Exposed aromatic rings and open stretches of backbone pose a double problem for a binder: it must cover greasy surface while supplying hydrogen-bond partners for the polar groups it takes out of water. This site on a PF08922 domain protein from Leptospira presented both. Nothing was tested at the bench; all structures and effects on binding are a model's predictions.

Target sequence: MNSITIQFQATVWIYPGKGGWHFLTLPIKTSKEVRTILDKMPRSWGMVPVIAQIGVTNWNTSIFPEKNSIKYVLPLKADIRKKEKITVNQKIRVSITIQF

Starting minibinder, 86 residues: NNESKADVAGEEVEEIFARAFDRAKKFAKKNGLKPSEVDLFFYMPPPGGEFKPGGPLTASVKIKDKKLSKALQKLLDDYLKFLQSN

The predicted pose of the binder on its target:
């Protein structure tokens, strides 16, 4: 069983809409590291499953490619934001673990 | 599968993509397609994006059979717009 953990910092942004969706955009360096890992894996559909951690909270989620970009985006669910007191424009340290 | 009970209003991004992904898996199985035969990607908006009535979450599909590729693309386009239209 293999896994790789990547750490990064990103600033929370919100999509202007009814759902109040919050996201983190993985920096270019981190996004390239993810792409290198994925090139070594059997092709999978759609999304990149990760175990994310902010502070003391771990959760299963996915990262998704940003349209017309090499970057990936991590959605921040409402219950995670409540637990870790995450708000828009906050700079957050994040760990993601990809298993393969 | 809890996806049939998901509330479409205010649904979290991951739940939207999970439901769209399930529809794609069912389509592939119905048409005898292996996962390796379908290129499927889900896309997030970039930061600072404008509000879009149909929603910012999109998918792209590529299958060698052009009829199946167009059919799945349309299915996902319609379904994603539906899920985001609340």
């Amino acid at each position: 069983m293999n896994s790789i953990t990547i750490q990064f910092q990103a600033t929370v942004w919100i999509y202007p809409g009814k759902g109040g969706w919050h996201f983190l955009t993985l920096p270019i360096k981190t996004s390239k590291e993810v792409r290198t890992i994925l090139d070594k894996m059997p092709r999978s559909w759609g999304m990149v499953p990760v175990i994310a951690q902010i502070g003391v909270t771990n959760w299963n989620t996915s990262i998704f490619p940003e349209k017309n970009s090499i970057k990936y985006v991590l959605p921040l669910k409402a219950d995670i934001r409540k637990k870790e007191k995450i708000t828009v424009n906050q700079k957050i340290r994040v760990s993601i673990t990809i298993q393969f | 599968n809890n996806e049939s009970k998901a509330d479409v209003a205010g649904e979290e991004v991951e739940e939207i993509f999970a439901r769209a992904f399930d529809r794609a898996k069912k389509f592939a199985k119905k048409n005898g397609l292996k996962p390796s035969e379908v290129d499927l990607f889900f896309y997030m908006p970039p930061p600072g994006g404008e509000f879009k009535p149909g929603g910012p979450l999109t998918a792209s599909v590529k299958i060698k059979d052009k009829k199946l590729s167009k059919a799945l693309q349309k299915l996902l386009d319609d379904y994603l717009k539906f899920l985001q239209s609340n």

The starting binder met the target through its first helix, its first strand and the neighbouring loops, and served as the initial lead. Every replacement below was made in the binder.

## Candidate 1: E14D and F51N

Together, E14D and F51N were predicted to impair binding. On the helix, E14 had packed against target T61 and P75 and hydrogen-bonded to T61 and the S62 backbone; the shorter aspartate kept only the T61 bond. Loop residue 51 lost its contact with target G17. Either loss could have been responsible.

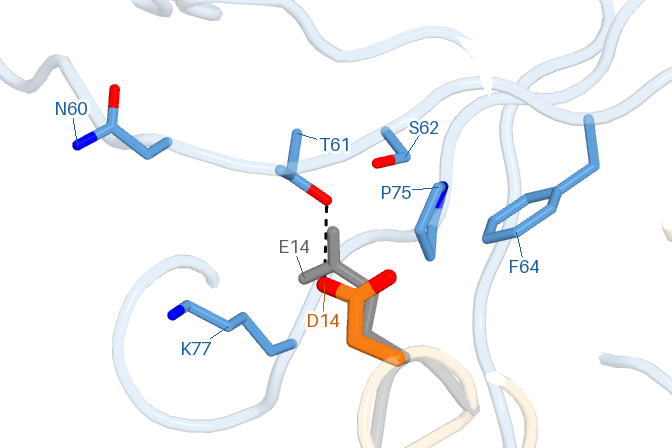
E14D near target T61, S62 and P75, with the old side chain gray, the new one orange and target residues blue. These views use one predicted model apiece and draw its polar contacts as dashes; the text goes by what most predictions agree on, which may be fewer bonds.

## Candidate 2: G49V

G49V left predicted affinity essentially unchanged and was not kept. The loop glycine had grazed target P16, and valine merely brushed Y15, so its added carbons apparently buried little surface.

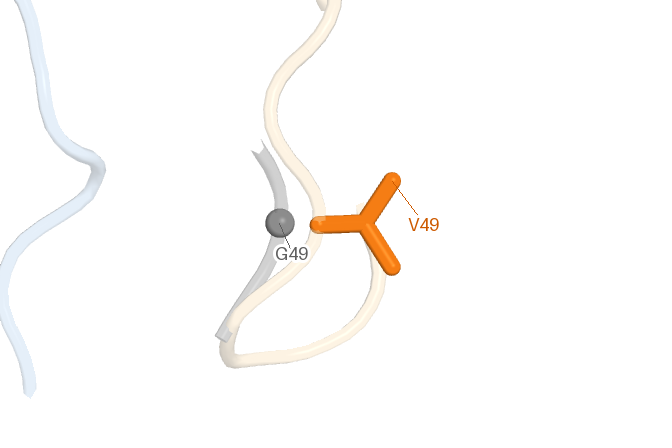
G49V, with no target residue near enough to draw.

## Candidate 3: Y43M

Predicted affinity was lower with Y43M. The strand tyrosine had rested against target P65 and K67, where a flat ring suits a proline and the aliphatic stem of a lysine. The variant could not be placed reliably, leaving methionine's contacts unknown.

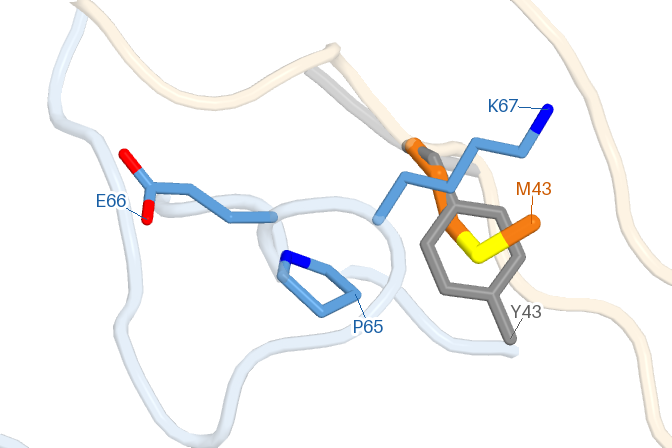
Y43M beside target P65, E66 and K67.

## Candidate 4: L57G

L57G was expected to reduce affinity. The loop leucine had leaned on target W21, and glycine offered nothing in its place. Binder F21, F42 and M44 also lost packing against target M47, G46 and F64, respectively, suggesting that leucine helped seat the wider interface.

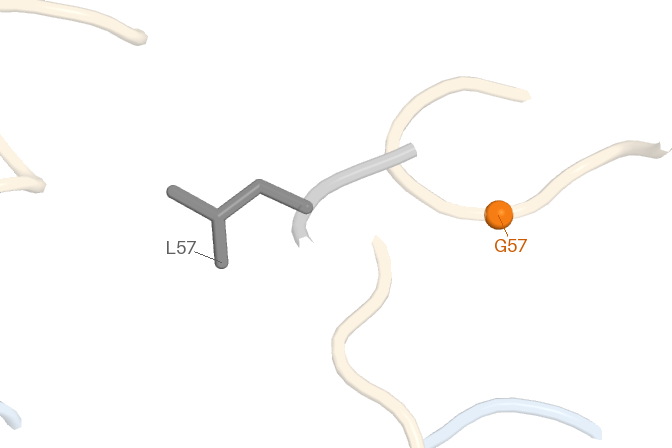
L57G, with the old binder superposed on the new pose and no target residue close enough to show.

## Candidate 5: G49A

G49A was predicted to improve binding greatly and became the current lead. Where glycine had only skimmed target P16, alanine packed against Y15, and binder P45 gained contact with target W13. Since valine had brought no benefit, I suspect that a methyl group fitted against the ring in a way that a branched side chain could not.

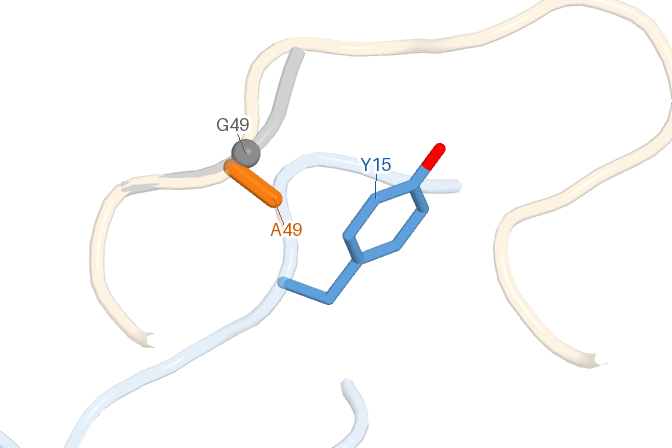
G49A next to target Y15.

## Candidate 6: A9S and V38F

With A9S and V38F, predicted affinity stayed about level, and neither was retained. Loop position 9 had no lasting contact before or after. At loop position 38, phenylalanine gave up valine's packing and backbone hydrogen bond with target W45, and binder F21 and P35 also left that tryptophan. New packing between binder F41 and target S44 may have compensated.

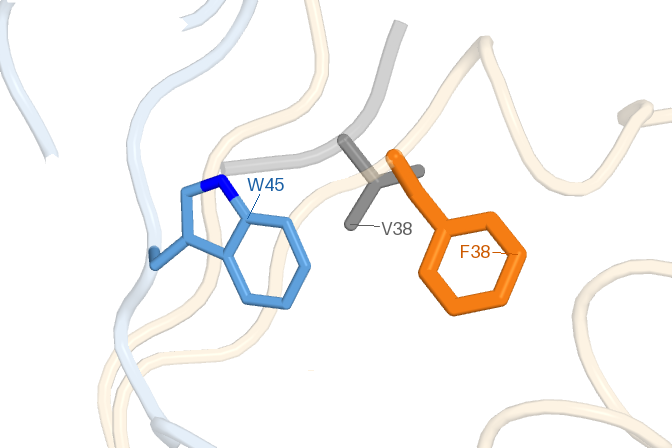
V38F with target W45.

## Candidate 7: F41T

F41T was expected to enhance affinity and joined G49A in the current lead. The phenylalanine had scarcely reached target G46, whereas threonine packed against P65; binder F51 also picked up target P16. Beta-branched residues favor strands, so threonine may have supported the local backbone as well as adding contact.

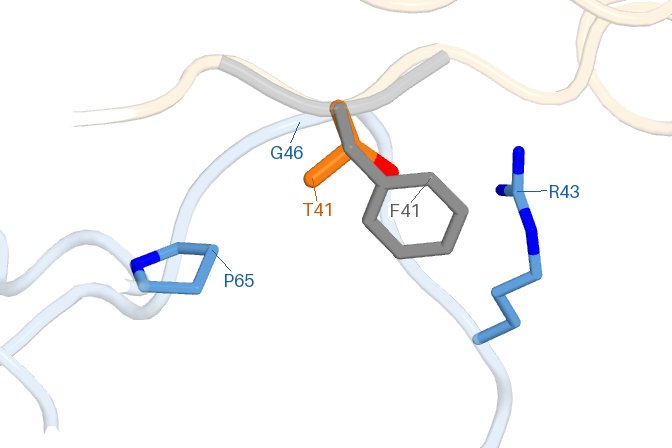
F41T among target R43, G46 and P65.

## Candidate 8: P47M

P47M made no appreciable difference to predicted binding and was set aside. Proline and methionine both lay against target W13, which seemed to accept either nonpolar partner from this loop. The backbone hydrogen bond from binder F42 to target G46 disappeared without evident cost.

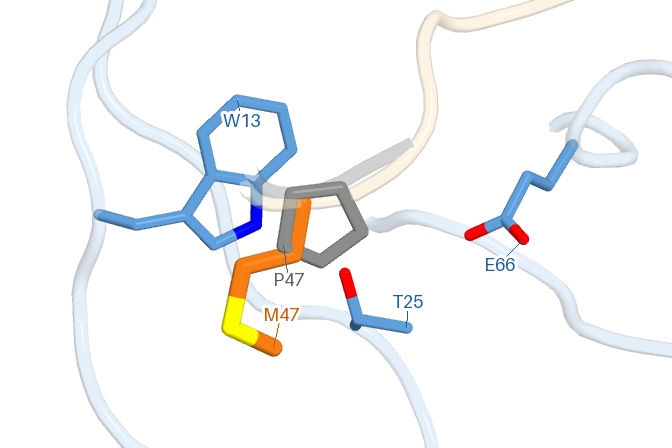
P47M near target W13, T25 and E66.

## Candidate 9: M44Q

M44Q was predicted to impair binding severely. This strand methionine had nestled among target F23, F64, V73 and P75 while its backbone paired with those of P65 and K67. No trustworthy pose emerged for the variant. Glutamine is similar in length, so the likely trouble was burying a polar amide in a hydrophobic pocket.

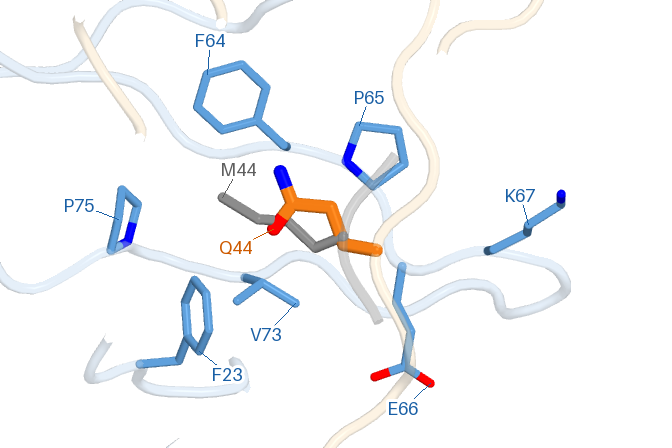
M44Q superposed on the earlier design's pose, with target F23, F64, V73 and P75.

## Candidate 10: I16L

Predicted affinity held steady with I16L, and the current lead stood. Both isomers packed from the helix against target W21, suggesting some latitude in side-chain shape. Backbone hydrogen bonds from binder V38 to target W45 and from binder F42 to target G46 were lost with little apparent effect.

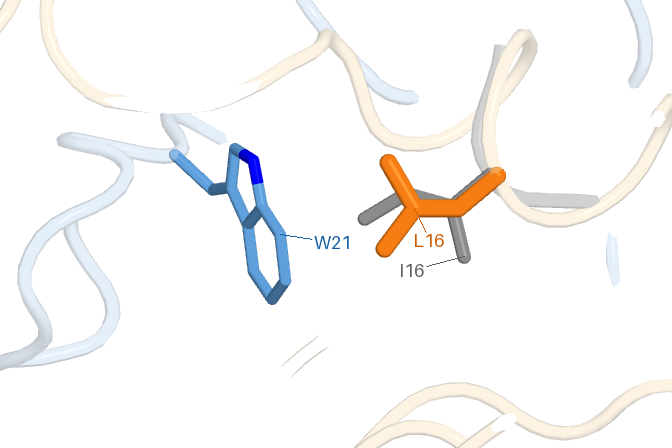
I16L beside target W21.

## Candidate 11: V13I and K25R

The helix replacements V13I and K25R were together expected to reduce affinity. Isoleucine preserved the contacts with target W21 and F23, but arginine only grazed W45, where lysine had packed. Binder E11 lost its backbone bond to target W21, and binder E12 let go of target K77 and A78. New contacts from binder A9 and L40 apparently did not make up the difference.

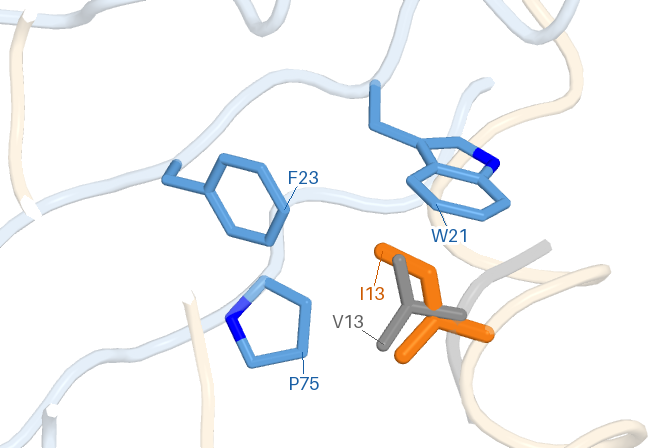
V13I with target W21, F23 and P75.

## Candidate 12: E14M and A49W

Predicted affinity was far lower with E14M and A49W. Methionine packed broadly against target T61, S62, F64 and P75, but could not make glutamate's hydrogen bonds. The bulky tryptophan made only glancing contact with target Y15 and P16, and binder K52 lost its backbone bond to Y15. Both changes were plausible culprits, and their shares could not be separated.

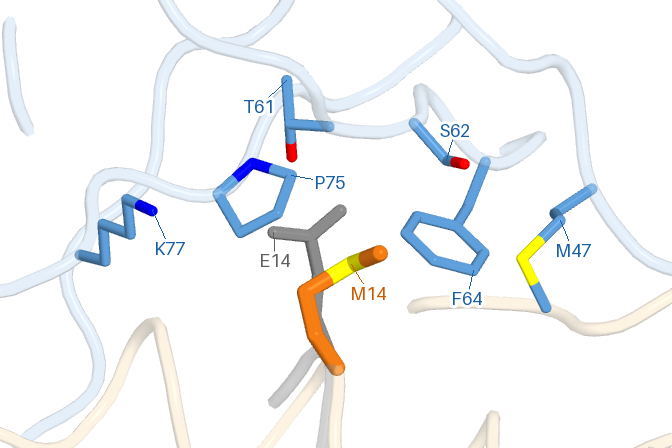
E14M amid target T61, S62, F64 and P75.

## Candidate 13: E11W

E11W was predicted to leave binding much as it was and was not adopted. This loop position hydrogen-bonded to target W21 through its backbone before and after, which probably explains its indifference to so different a side chain. Binder V13 gained contact with target P75, to no clear advantage.

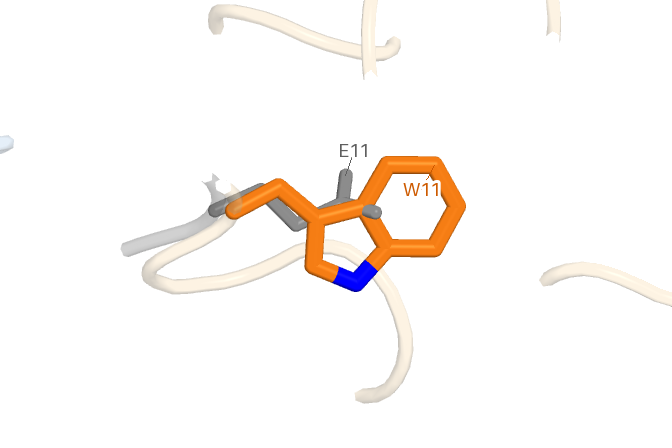
E11W, with no target residue within drawing distance.

## Candidate 14: A24E and E50D

Combining A24E with E50D was predicted to impair binding. Loop residue 50 remained at the fringe of target Y15 and P16. On the helix, glutamate lost alanine's light touch on target W45; binder F21 and K25 also came off that ring, and F21 left target M47. A charge beside this nonpolar patch may have been unwelcome, though A24E was never tried alone.

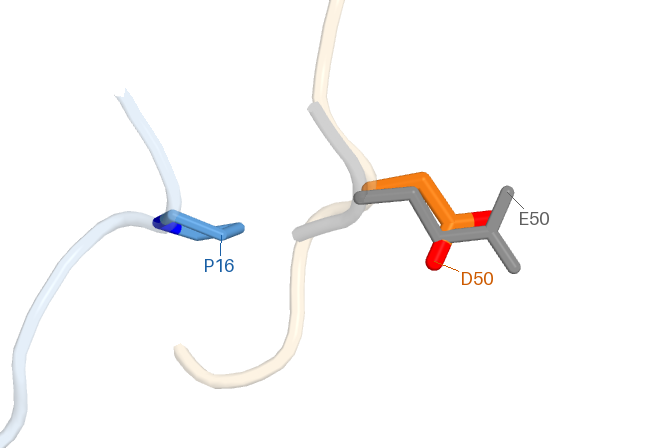
E50D near target P16.

## Candidate 15: P46K and P47E

The loop replacements P46K and P47E gave about the same predicted affinity and were not carried forward. Lysine kept the contact with target E66 and added N68, while glutamate stayed against target W13 and hydrogen-bonded to T25. These gains may have been offset by a more flexible loop and by binder A49 leaving target Y15.

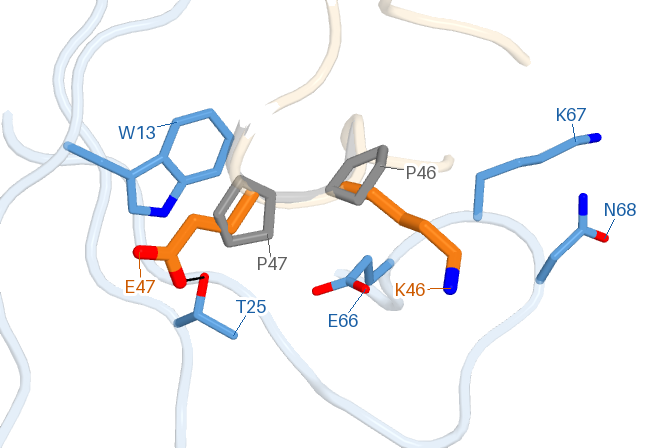
P46K and P47E with target W13, T25, E66 and N68.

## Candidate 16: G55F

G55F was expected to reduce affinity. The loop glycine had lain at the edge of target Y15, and phenylalanine found no stable partner. Binder A49 lost Y15, and binder P35 and V38 lost their backbone bonds to target W45, although binder P45 and L40 gained packing on those respective rings. Perhaps the loop needed glycine's small size or backbone freedom.

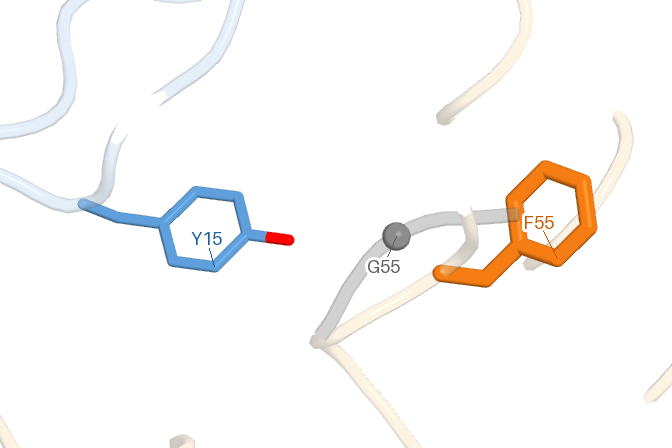
G55F beside target Y15.

## Candidate 17: V13P and F21R

Predicted affinity was higher with V13P and F21R, and both entered the current lead. Proline retained valine's contacts with target W21 and F23, and arginine retained phenylalanine's with W45 and M47. Binder E14 left target P75 but added packing and hydrogen bonding with S62, and binder A18 reached target M47. Binder P35 and V38 lost their backbone bonds to target W45.

Proline often suits the start of a helix, and arginine can lie along an indole with its charge still solvated. Either might have helped, but neither was isolated.

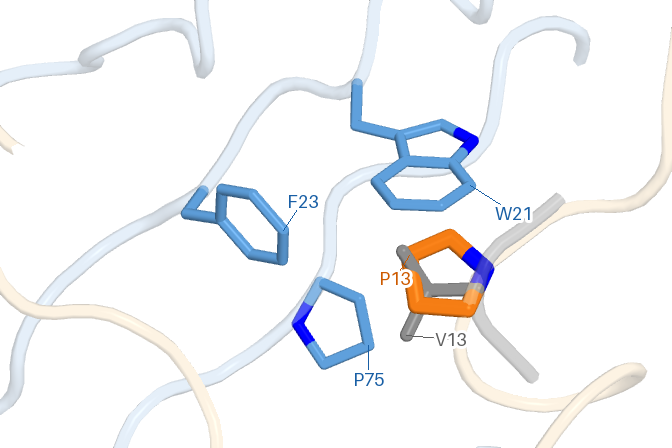
V13P near target W21, F23 and P75.

## Candidate 18: E3W and M44Y

E3W with M44Y was predicted to impair binding. Loop position 3 had no persistent target contact in either form. Tyrosine kept methionine's pocket contacts and backbone pairing, while binder A18 lost target M47 and binder P45 gained target Y15. The contacts did not clearly explain the result; a rigid, hydroxyl-bearing ring may have fitted less comfortably, but E3W could have contributed.

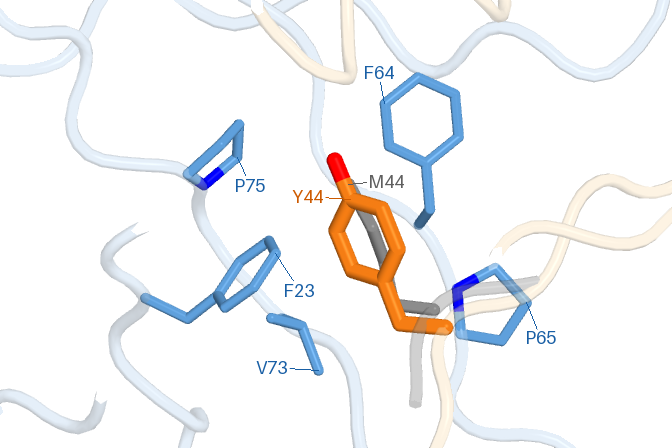
M44Y among target F23, F64, P65, V73 and P75.

## What the predictions favor

The best design was candidate 17, carrying V13P, F21R, F41T and G49A. Its predicted affinity was far higher than that of the start, and its interface was modelled with confidence.

Final sequence: NNESKADVAGEEPEEIFARARDRAKKFAKKNGLKPSEVDLTFYMPPPGAEFKPGGPLTASVKIKDKKLSKALQKLLDDYLKFLQSN

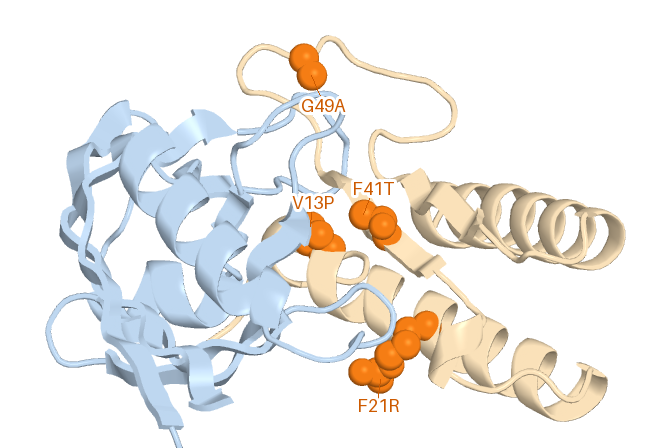
The whole final complex, with the target pale blue, the binder pale orange and side chains that differ from the start as orange spheres.

The predictions favor a binder strand that pairs with the target backbone at G46, P65 and K67 and sets a flexible hydrophobic side chain, M44, among target F23, F64, V73 and P75. On that strand, they prefer threonine at 41 and tyrosine at 43, both against target P65. In the following loop, they favor alanine at 49 against target Y15, glycine at 55, and leucine at 57 against target W21.

On the helix, the preferred pattern is nonpolar residues at 13 and 16 over target W21, a glutamate at 14 long enough to hydrogen-bond to target T61 and S62, and long side chains at 21 and 25 along target W45. Binder P13 and R21 are supported only as a pair, and the case for E14 also rests on combined replacements.

Binder positions 11, 46 and 47 appear tolerant. The clearest things to avoid are a polar amide at 44, losing the ring at 43, stripping the side chain from 57 and adding bulk at 55; less certainly, a large ring at 49 or an acid at 24.